# Antibody variants against a histidine kinase domain

The binder covers a mostly helical surface on the dimerisation/phosphoacceptor domain of a Silvanigrellales signal transduction histidine kinase, where hydrophobic side chains lie among acidic and basic ones.

Target sequence: MADQQTPEVIVNMVSLHLRELIHDVNNALFVAKGFLEELNEDTQGKRYMDPSFDHENFSDMVATINRNVEKIDQNLIKLRKFAKEDIFDKTGVPRPT

Starting antibody Fv: VH: QVQLQESGPGLVKPSETLSLTCTVSGFSVSRHMLHWVRQAPGKGLEWLGVITRRGFTIYNTPFTSRLTISVDTSKNQFSLKLSSVTAADTAVYYCARRRGTYFDHWGQGTLVTVSS VL: EIVLTQSPDFQSVTPKEKVTITCRASQSVSNYLHWYQQKPDQSPKLLIKHASTLLSGIPSRFSGSGSGTDFTLTINSLEAEDAATYYCQQFDSVPITFGQGTKLEIK

Backbone model:
């Protein structure tokens, strides 16, 4: 009946959760940086001055960047909540000296 | 006058690499992002991935280890390689131009059959 | 991953009747949902962007509505040429996803 978690099990569980958060942040950052590079090229070449410039597409890229930045923010909120967990009190693992 | 045309071998053996090219006219691959999308016979559309005009790639999760998307701006060409194919990779493959959050132009599609 | 669920999967419809197809997203996509028509042996064709904006050259009998998670494509007074499979599509994050499709037959 007693289910004893070893330090190794606890470390692995923490590692898996952190990897998921990091993956989600990296994915959103990847998309946002990609679109930012394209926006920067458009502004550096002054393409926005061209009568054929696609302002709708530009606006949609900005919206995509904002959505992905918001995803990063939400994951940082989750990470902050996770970092407030006192694993030493909850697990009984001795605090480092 | 915007045209996208996929080309490549129609038959690929299992475990080999599927290789496709999309040739583009009426616009430059340096100005617009192109995506690969596929459709298994009788099934729905499945997004594969994209490459930005600066070479930044984003792949759908099941394909991250097998998919390579590239662009050759001098030839106005957009390419796909999918390694270690199985029968599950039999599909019509489309290249498509993304505008904002939607695809405004599609190629005609090319059927690739994975069979011994 | 955002799952798009269309309803119905298949519908047989008499010409000149009204057809309604729904698309439900597993989480909000705002109005960044788009509709495509695919006729047999053809590539998809964009009909409606941003939930409700009809593309130039698309007949006015097509319309779209909705935002957030629930979207509808409507064809008023169906024509024989509208026999096709219809897909919804969203782009918010990786991956881009499509609905499973709704096949319309005319008769």

Residues are numbered sequentially along each chain, not by an antibody scheme. All structures and outcomes here are computed predictions, with no experimental check. Each trial is made from, and compared with, the best design so far, called the parent sequence.

## Trial 1

The binder bearing heavy-chain R99Q with light-chain Y32E and V94W is predicted to engage the target less tightly than the starting sequence does. Neither design can be placed reliably on the target, so contacts cannot explain the difference.

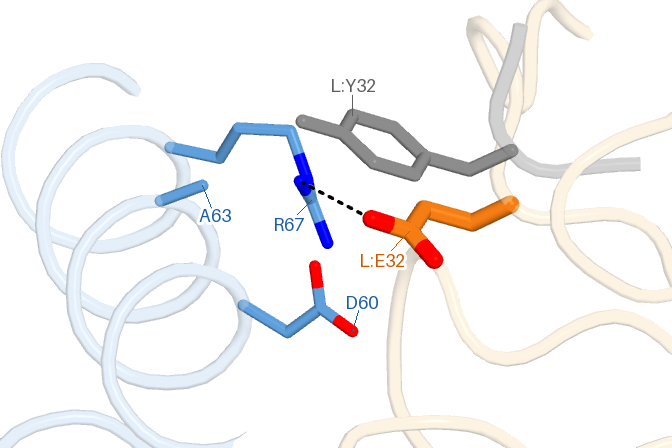
Light-chain Y32E, with the old side chain in gray, the new one in orange and target D60, A63 and R67 in blue. The close-ups each come from a single predicted structure, whose polar contacts are dashed; the discussion ignores those that don't recur across predictions.

## Trial 2

For predicted binding, heavy-chain R53N is beneficial, and it is carried forward. The binder now takes a defined position, with the backbone of this CDR-H2 residue hydrogen-bonding to target E37. Since that bond needs no particular side chain, the shorter asparagine may simply let the loop sit better.

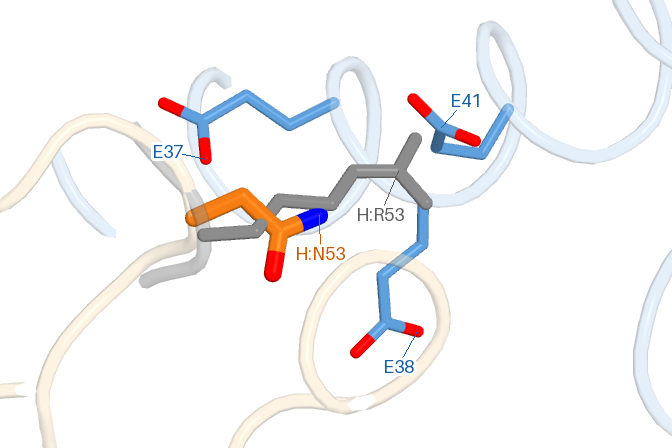
Heavy-chain R53N near target E37, E38 and E41, with the old binder laid onto the new pose.

## Trial 3

Following heavy-chain T52S and light-chain Y32K, the binder is expected to bind more weakly. In the parent sequence, heavy-chain T52 hydrogen-bonds to target E37, while light-chain Y32 rests against target R67 and hydrogen-bonds to it. Lysine might repel that arginine, but the variant's placement is too uncertain to tell.

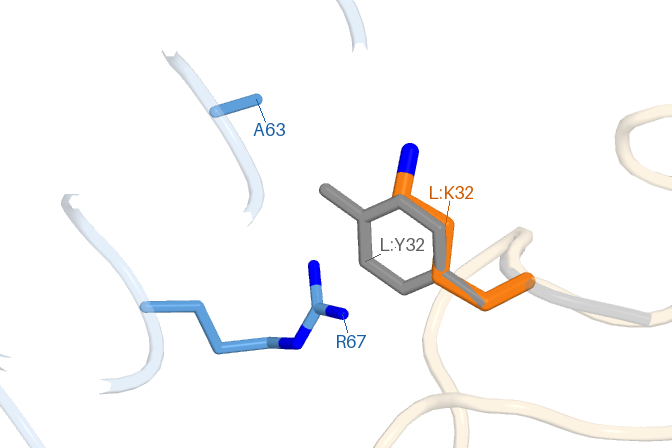
Light-chain Y32K laid onto the earlier pose, beside target A63 and R67.

## Trial 4

Light-chain Y32D and F91Y, set against the parent sequence, give far worse predicted binding and no dependable pose. Light-chain F91 ordinarily lies against target V31 and F35, a hydrophobic patch that may not welcome a hydroxyl. Aspartate also removes the ring that meets target R67, and its complementary charge does not rescue the pair.

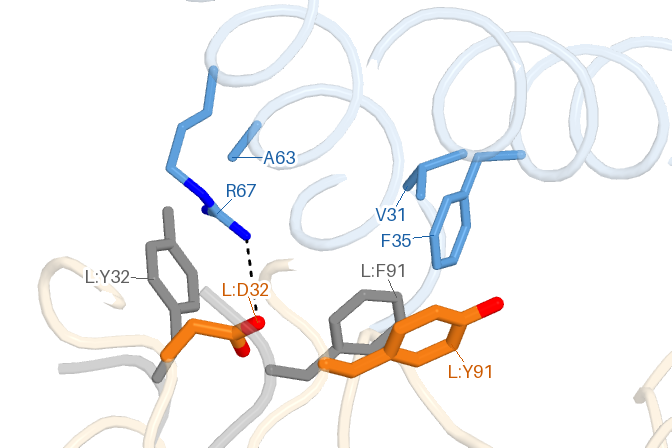
Light-chain F91Y and Y32D with target V31, F35, A63 and R67.

## Trial 5

The binder bearing heavy-chain H32Y and I58F is modelled as engaging the target more tightly than the parent sequence does, and both changes are kept. Heavy-chain residue 32 only grazes target E38 in either form. The phenylalanine keeps isoleucine's contact with target F30 and extends to target N27, which light-chain V94 now meets too. Broader packing is a plausible cause, though neither change is tested alone.

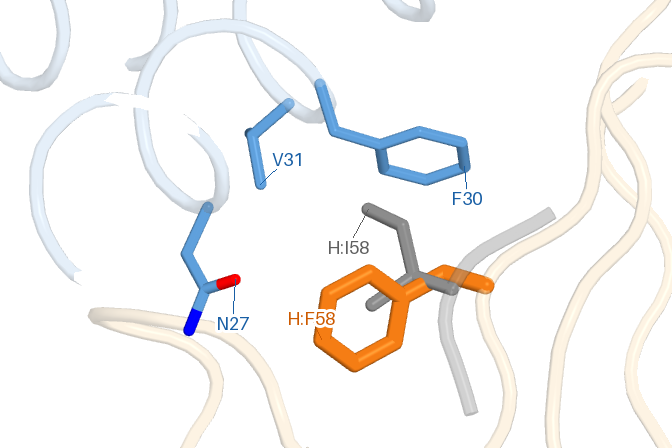
Heavy-chain I58F with target N27, F30 and V31.

## Trial 6

For computed binding, heavy-chain N53G with light-chain Y32K is very harmful. Glycine gives up the asparagine's packing and backbone hydrogen bond at target E37. Lysine puts a positive charge beside target R67 in place of tyrosine's favorable contacts, and the backbone of light-chain D92 loses its bond to that arginine. A looser loop and charge repulsion may both contribute.

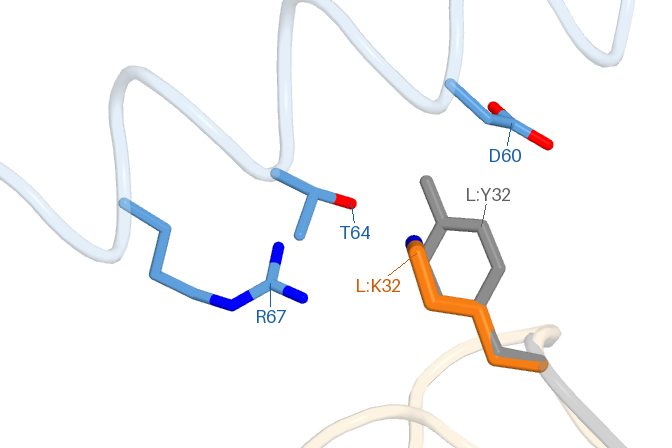
Light-chain Y32K near target D60, T64 and R67, with the old binder laid onto the new pose.

## Trial 7

Following heavy-chain Y32K and T57L, predicted binding is much weaker. Locally little changes: lysine loses a faint contact with target E38, and residue 57 of the binder still just brushes target F30. However, heavy-chain R31 loses its salt bridge to target D42 and its packing against target R47, and the backbone of heavy-chain M33 releases target E38. The ring between those binder residues may help to hold CDR-H1 in shape.

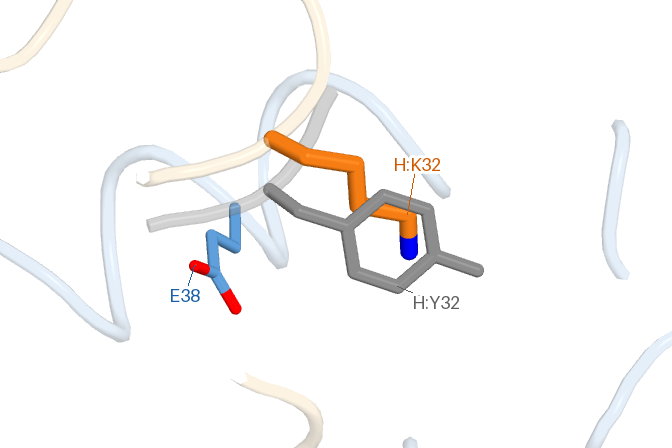
Heavy-chain Y32K with target E38.

## Trial 8

Heavy-chain R99L and G100Y, compared with the parent sequence, come out far worse in the prediction, leaving no reliable placement. In the parent's CDR-H3, R99 forms salt bridges with target D54 and E56, and the G100 backbone hydrogen-bonds to target N57. Leucine cannot pair with those acids, and tyrosine may be too bulky for the glycine's position.

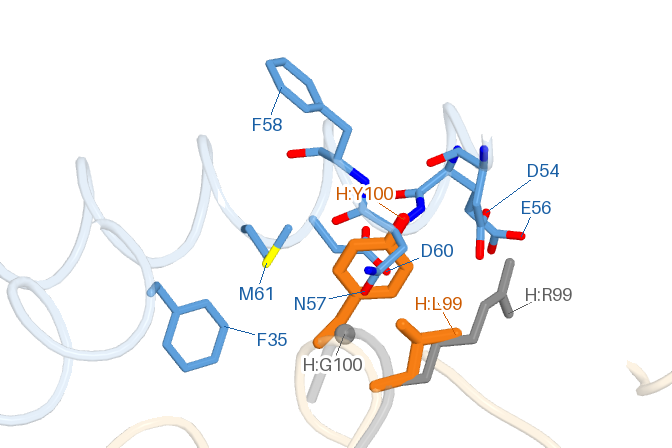
Heavy-chain R99L and G100Y laid onto the earlier pose, near target F35, D54, E56, N57, D60 and M61.

## Trial 9

The binder bearing heavy-chain N53R and R98Q is predicted to engage the target far less tightly than the parent sequence does. The restored arginine bonds to the backbone of target E37 and E38 and forms a salt bridge with target E41. Glutamine still meets target F35 but lacks the salt bridge from heavy-chain R98 to target E38, and heavy-chain R31 and M33 lose contacts as well. The new interactions apparently cannot offset these losses.

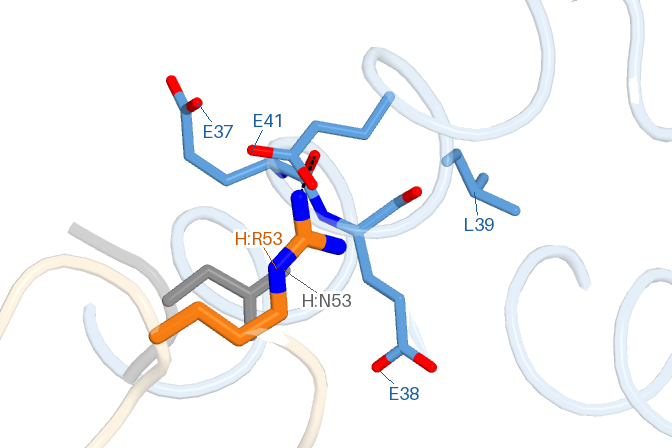
Heavy-chain N53R with target E37, E38, L39 and E41.

## Trial 10

For modelled binding, heavy-chain T52K, Y102A and D104E are together beneficial, and all join the parent sequence. Lysine lies against target E37, giving up threonine's hydrogen bond there and its contact with target F30. Heavy-chain N53 gains a hydrogen bond to target E37, while heavy-chain F56 and Y32 settle against target F30 and E38 respectively. Some contacts lapse, including that of heavy-chain F58 with target N27.

Alanine removes only a marginal contact with target D60, and heavy-chain residue 104 has no lasting contact in either form. A better seated CDR-H2 may explain the gain, but no change is isolated.

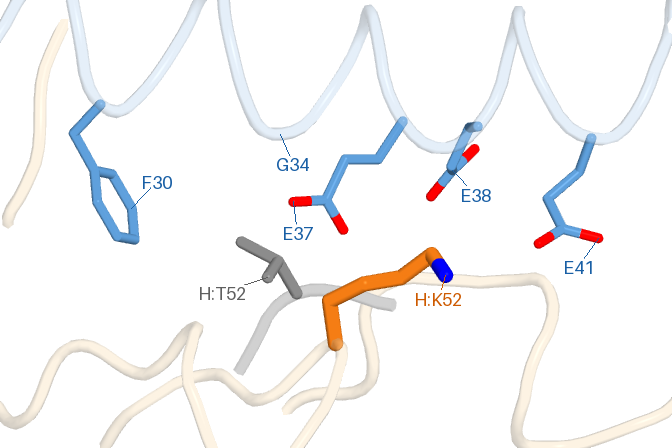
Heavy-chain T52K with target F30, G34, E37, E38 and E41.

## Trial 11

Following heavy-chain Y32R, F56N and R99N, the binder is expected to bind about as strongly as before, so the parent sequence stays. The new arginine forms salt bridges with target E38 and D42, as heavy-chain R31 loses its own to the latter. Heavy-chain N56 gives up most of the ring's packing on target F30, K33 and G34, and heavy-chain N99 trades salt bridges for a hydrogen bond to target D54. Gains and losses seem to cancel.

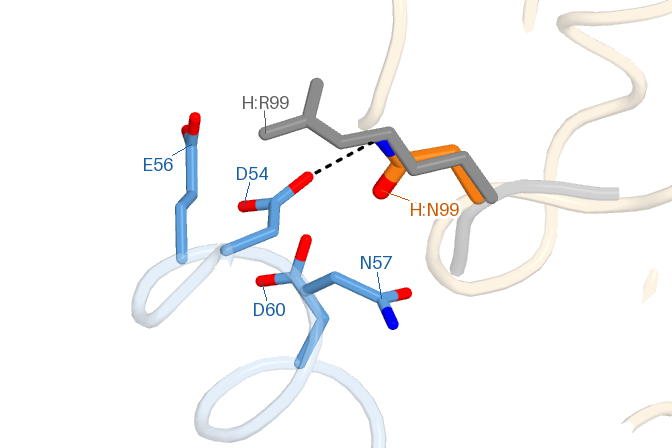
Heavy-chain R99N with target D54, E56, N57 and D60.

## Trial 12

Heavy-chain Y32F and R98A with light-chain S93A rank below the parent sequence in predicted binding. Truncating heavy-chain R98 removes its packing against target F35 and its salt bridge to target E38, probably the main cost. The phenylalanine also sits more loosely on target E38 than tyrosine does, whereas light-chain residue 93 is peripheral either way.

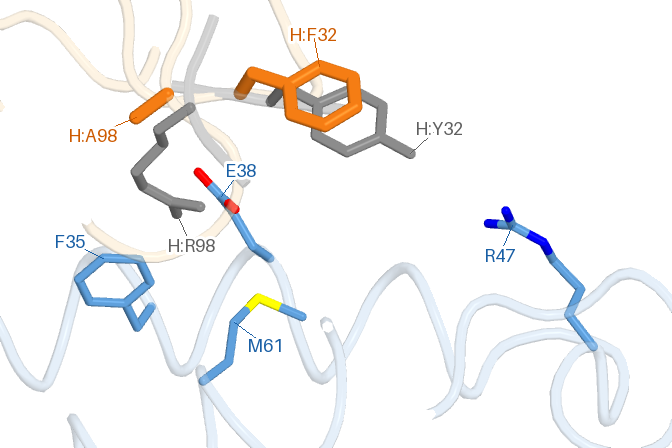
Heavy-chain R98A and Y32F with target F35, E38, R47 and M61.

## Trial 13

The binder bearing light-chain H50P is computed to engage the target less tightly than the parent sequence does. Histidine rests against target D60, while proline makes no lasting contact. Light-chain Y32 also leaves target T64, suggesting that proline disturbs the fit beyond CDR-L2.

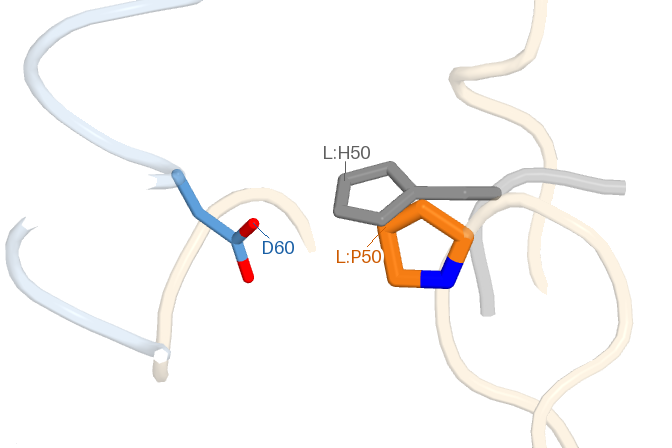
Light-chain H50P with target D60.

## Trial 14

For predicted binding, heavy-chain R99P is severely harmful, and the binder no longer docks convincingly. Proline cannot reproduce arginine's salt bridges to target D54 and E56. Since asparagine is tolerated here alongside other changes in trial 11, the damage may reflect a constrained CDR-H3 backbone as well as the lost charge.

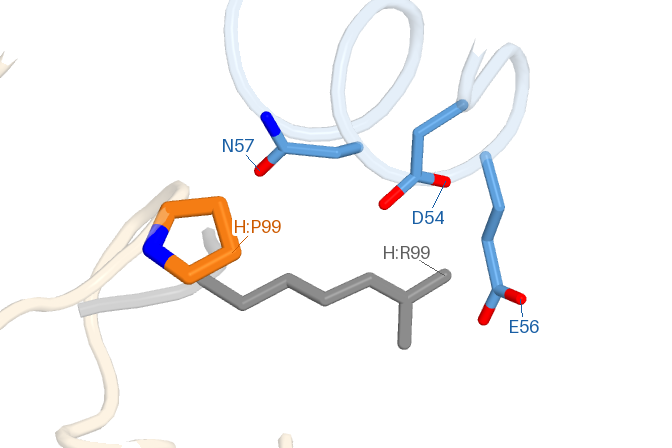
Heavy-chain R99P laid onto the earlier pose, near target D54, E56 and N57.

## Trial 15

Following heavy-chain R99S and light-chain Y32F, modelled binding is weaker. Serine only skims target D54 and N57 and forms no salt bridge. Phenylalanine preserves the packing against target T64 and R67 but lacks the hydroxyl that bonds to the backbone of target A63. Either polar loss could be responsible.

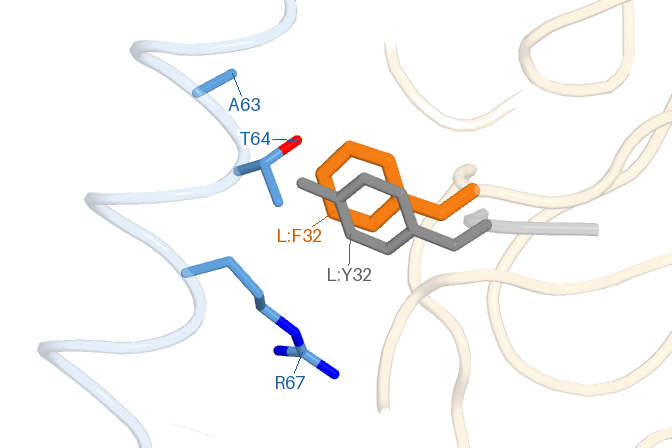
Light-chain Y32F with target A63, T64 and R67.

## Trial 16

Heavy-chain K52Y, weighed against the parent sequence, is predicted to bind less well. Tyrosine keeps lysine's contact with target E37 and spreads onto target F30 and G34, but heavy-chain F56 loses those same partners. The rings may compete for that surface. Light-chain K49 also loses its salt bridge to target D60.

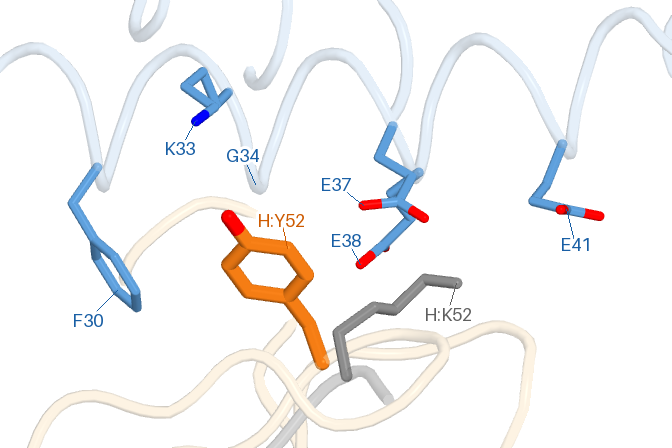
Heavy-chain K52Y with target F30, K33, G34, E37, E38 and E41.

## The design and the target's preferences

The best design is that of trial 10, carrying heavy-chain H32Y, T52K, R53N, I58F, Y102A and D104E with an unchanged light chain. Its predicted binding is far better than that of the start, and its interface is modelled with moderate confidence.

Final sequence: VH: QVQLQESGPGLVKPSETLSLTCTVSGFSVSRYMLHWVRQAPGKGLEWLGVIKNRGFTFYNTPFTSRLTISVDTSKNQFSLKLSSVTAADTAVYYCARRRGTAFEHWGQGTLVTVSS VL: EIVLTQSPDFQSVTPKEKVTITCRASQSVSNYLHWYQQKPDQSPKLLIKHASTLLSGIPSRFSGSGSGTDFTLTINSLEAEDAATYYCQQFDSVPITFGQGTKLEIK

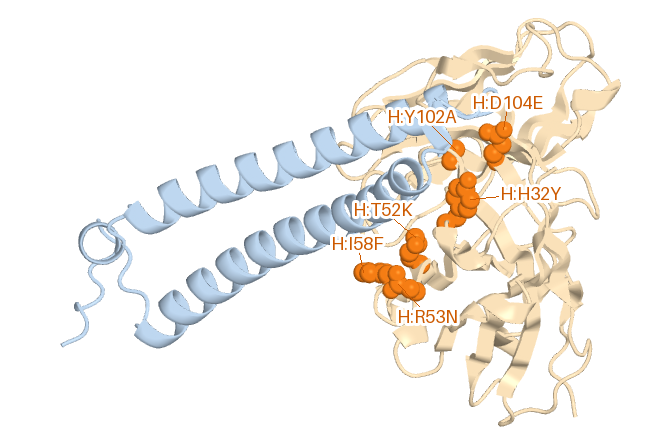
The whole final complex, with the target in pale blue, the binder in pale orange and side chains that differ from the start as orange spheres.

The predictions favor hydrophobic cover for target F30, V31, G34 and F35, supplied chiefly by heavy-chain M33, F56 and F58 and light-chain F91. Around this patch they favor complementary charge. Heavy-chain R31 pairs with target D42, heavy-chain R98 with target E38, and heavy-chain R99 with target D54 and E56. Light-chain K49 meets target E56 and D60, and light-chain D92 meets target R67 and K71.

The preferred arrangement also has heavy-chain K52 and N53 at target E37, light-chain H50 at target D60, and light-chain Y32 across target A63, T64 and R67. Single changes argue against arginine at heavy-chain 53, tyrosine at heavy-chain 52, and proline at heavy-chain 99 or light-chain 50. Combined changes argue, less directly, against a charge at light-chain 32, lysine at heavy-chain 32, bulk at heavy-chain 100 and removal of heavy-chain R98.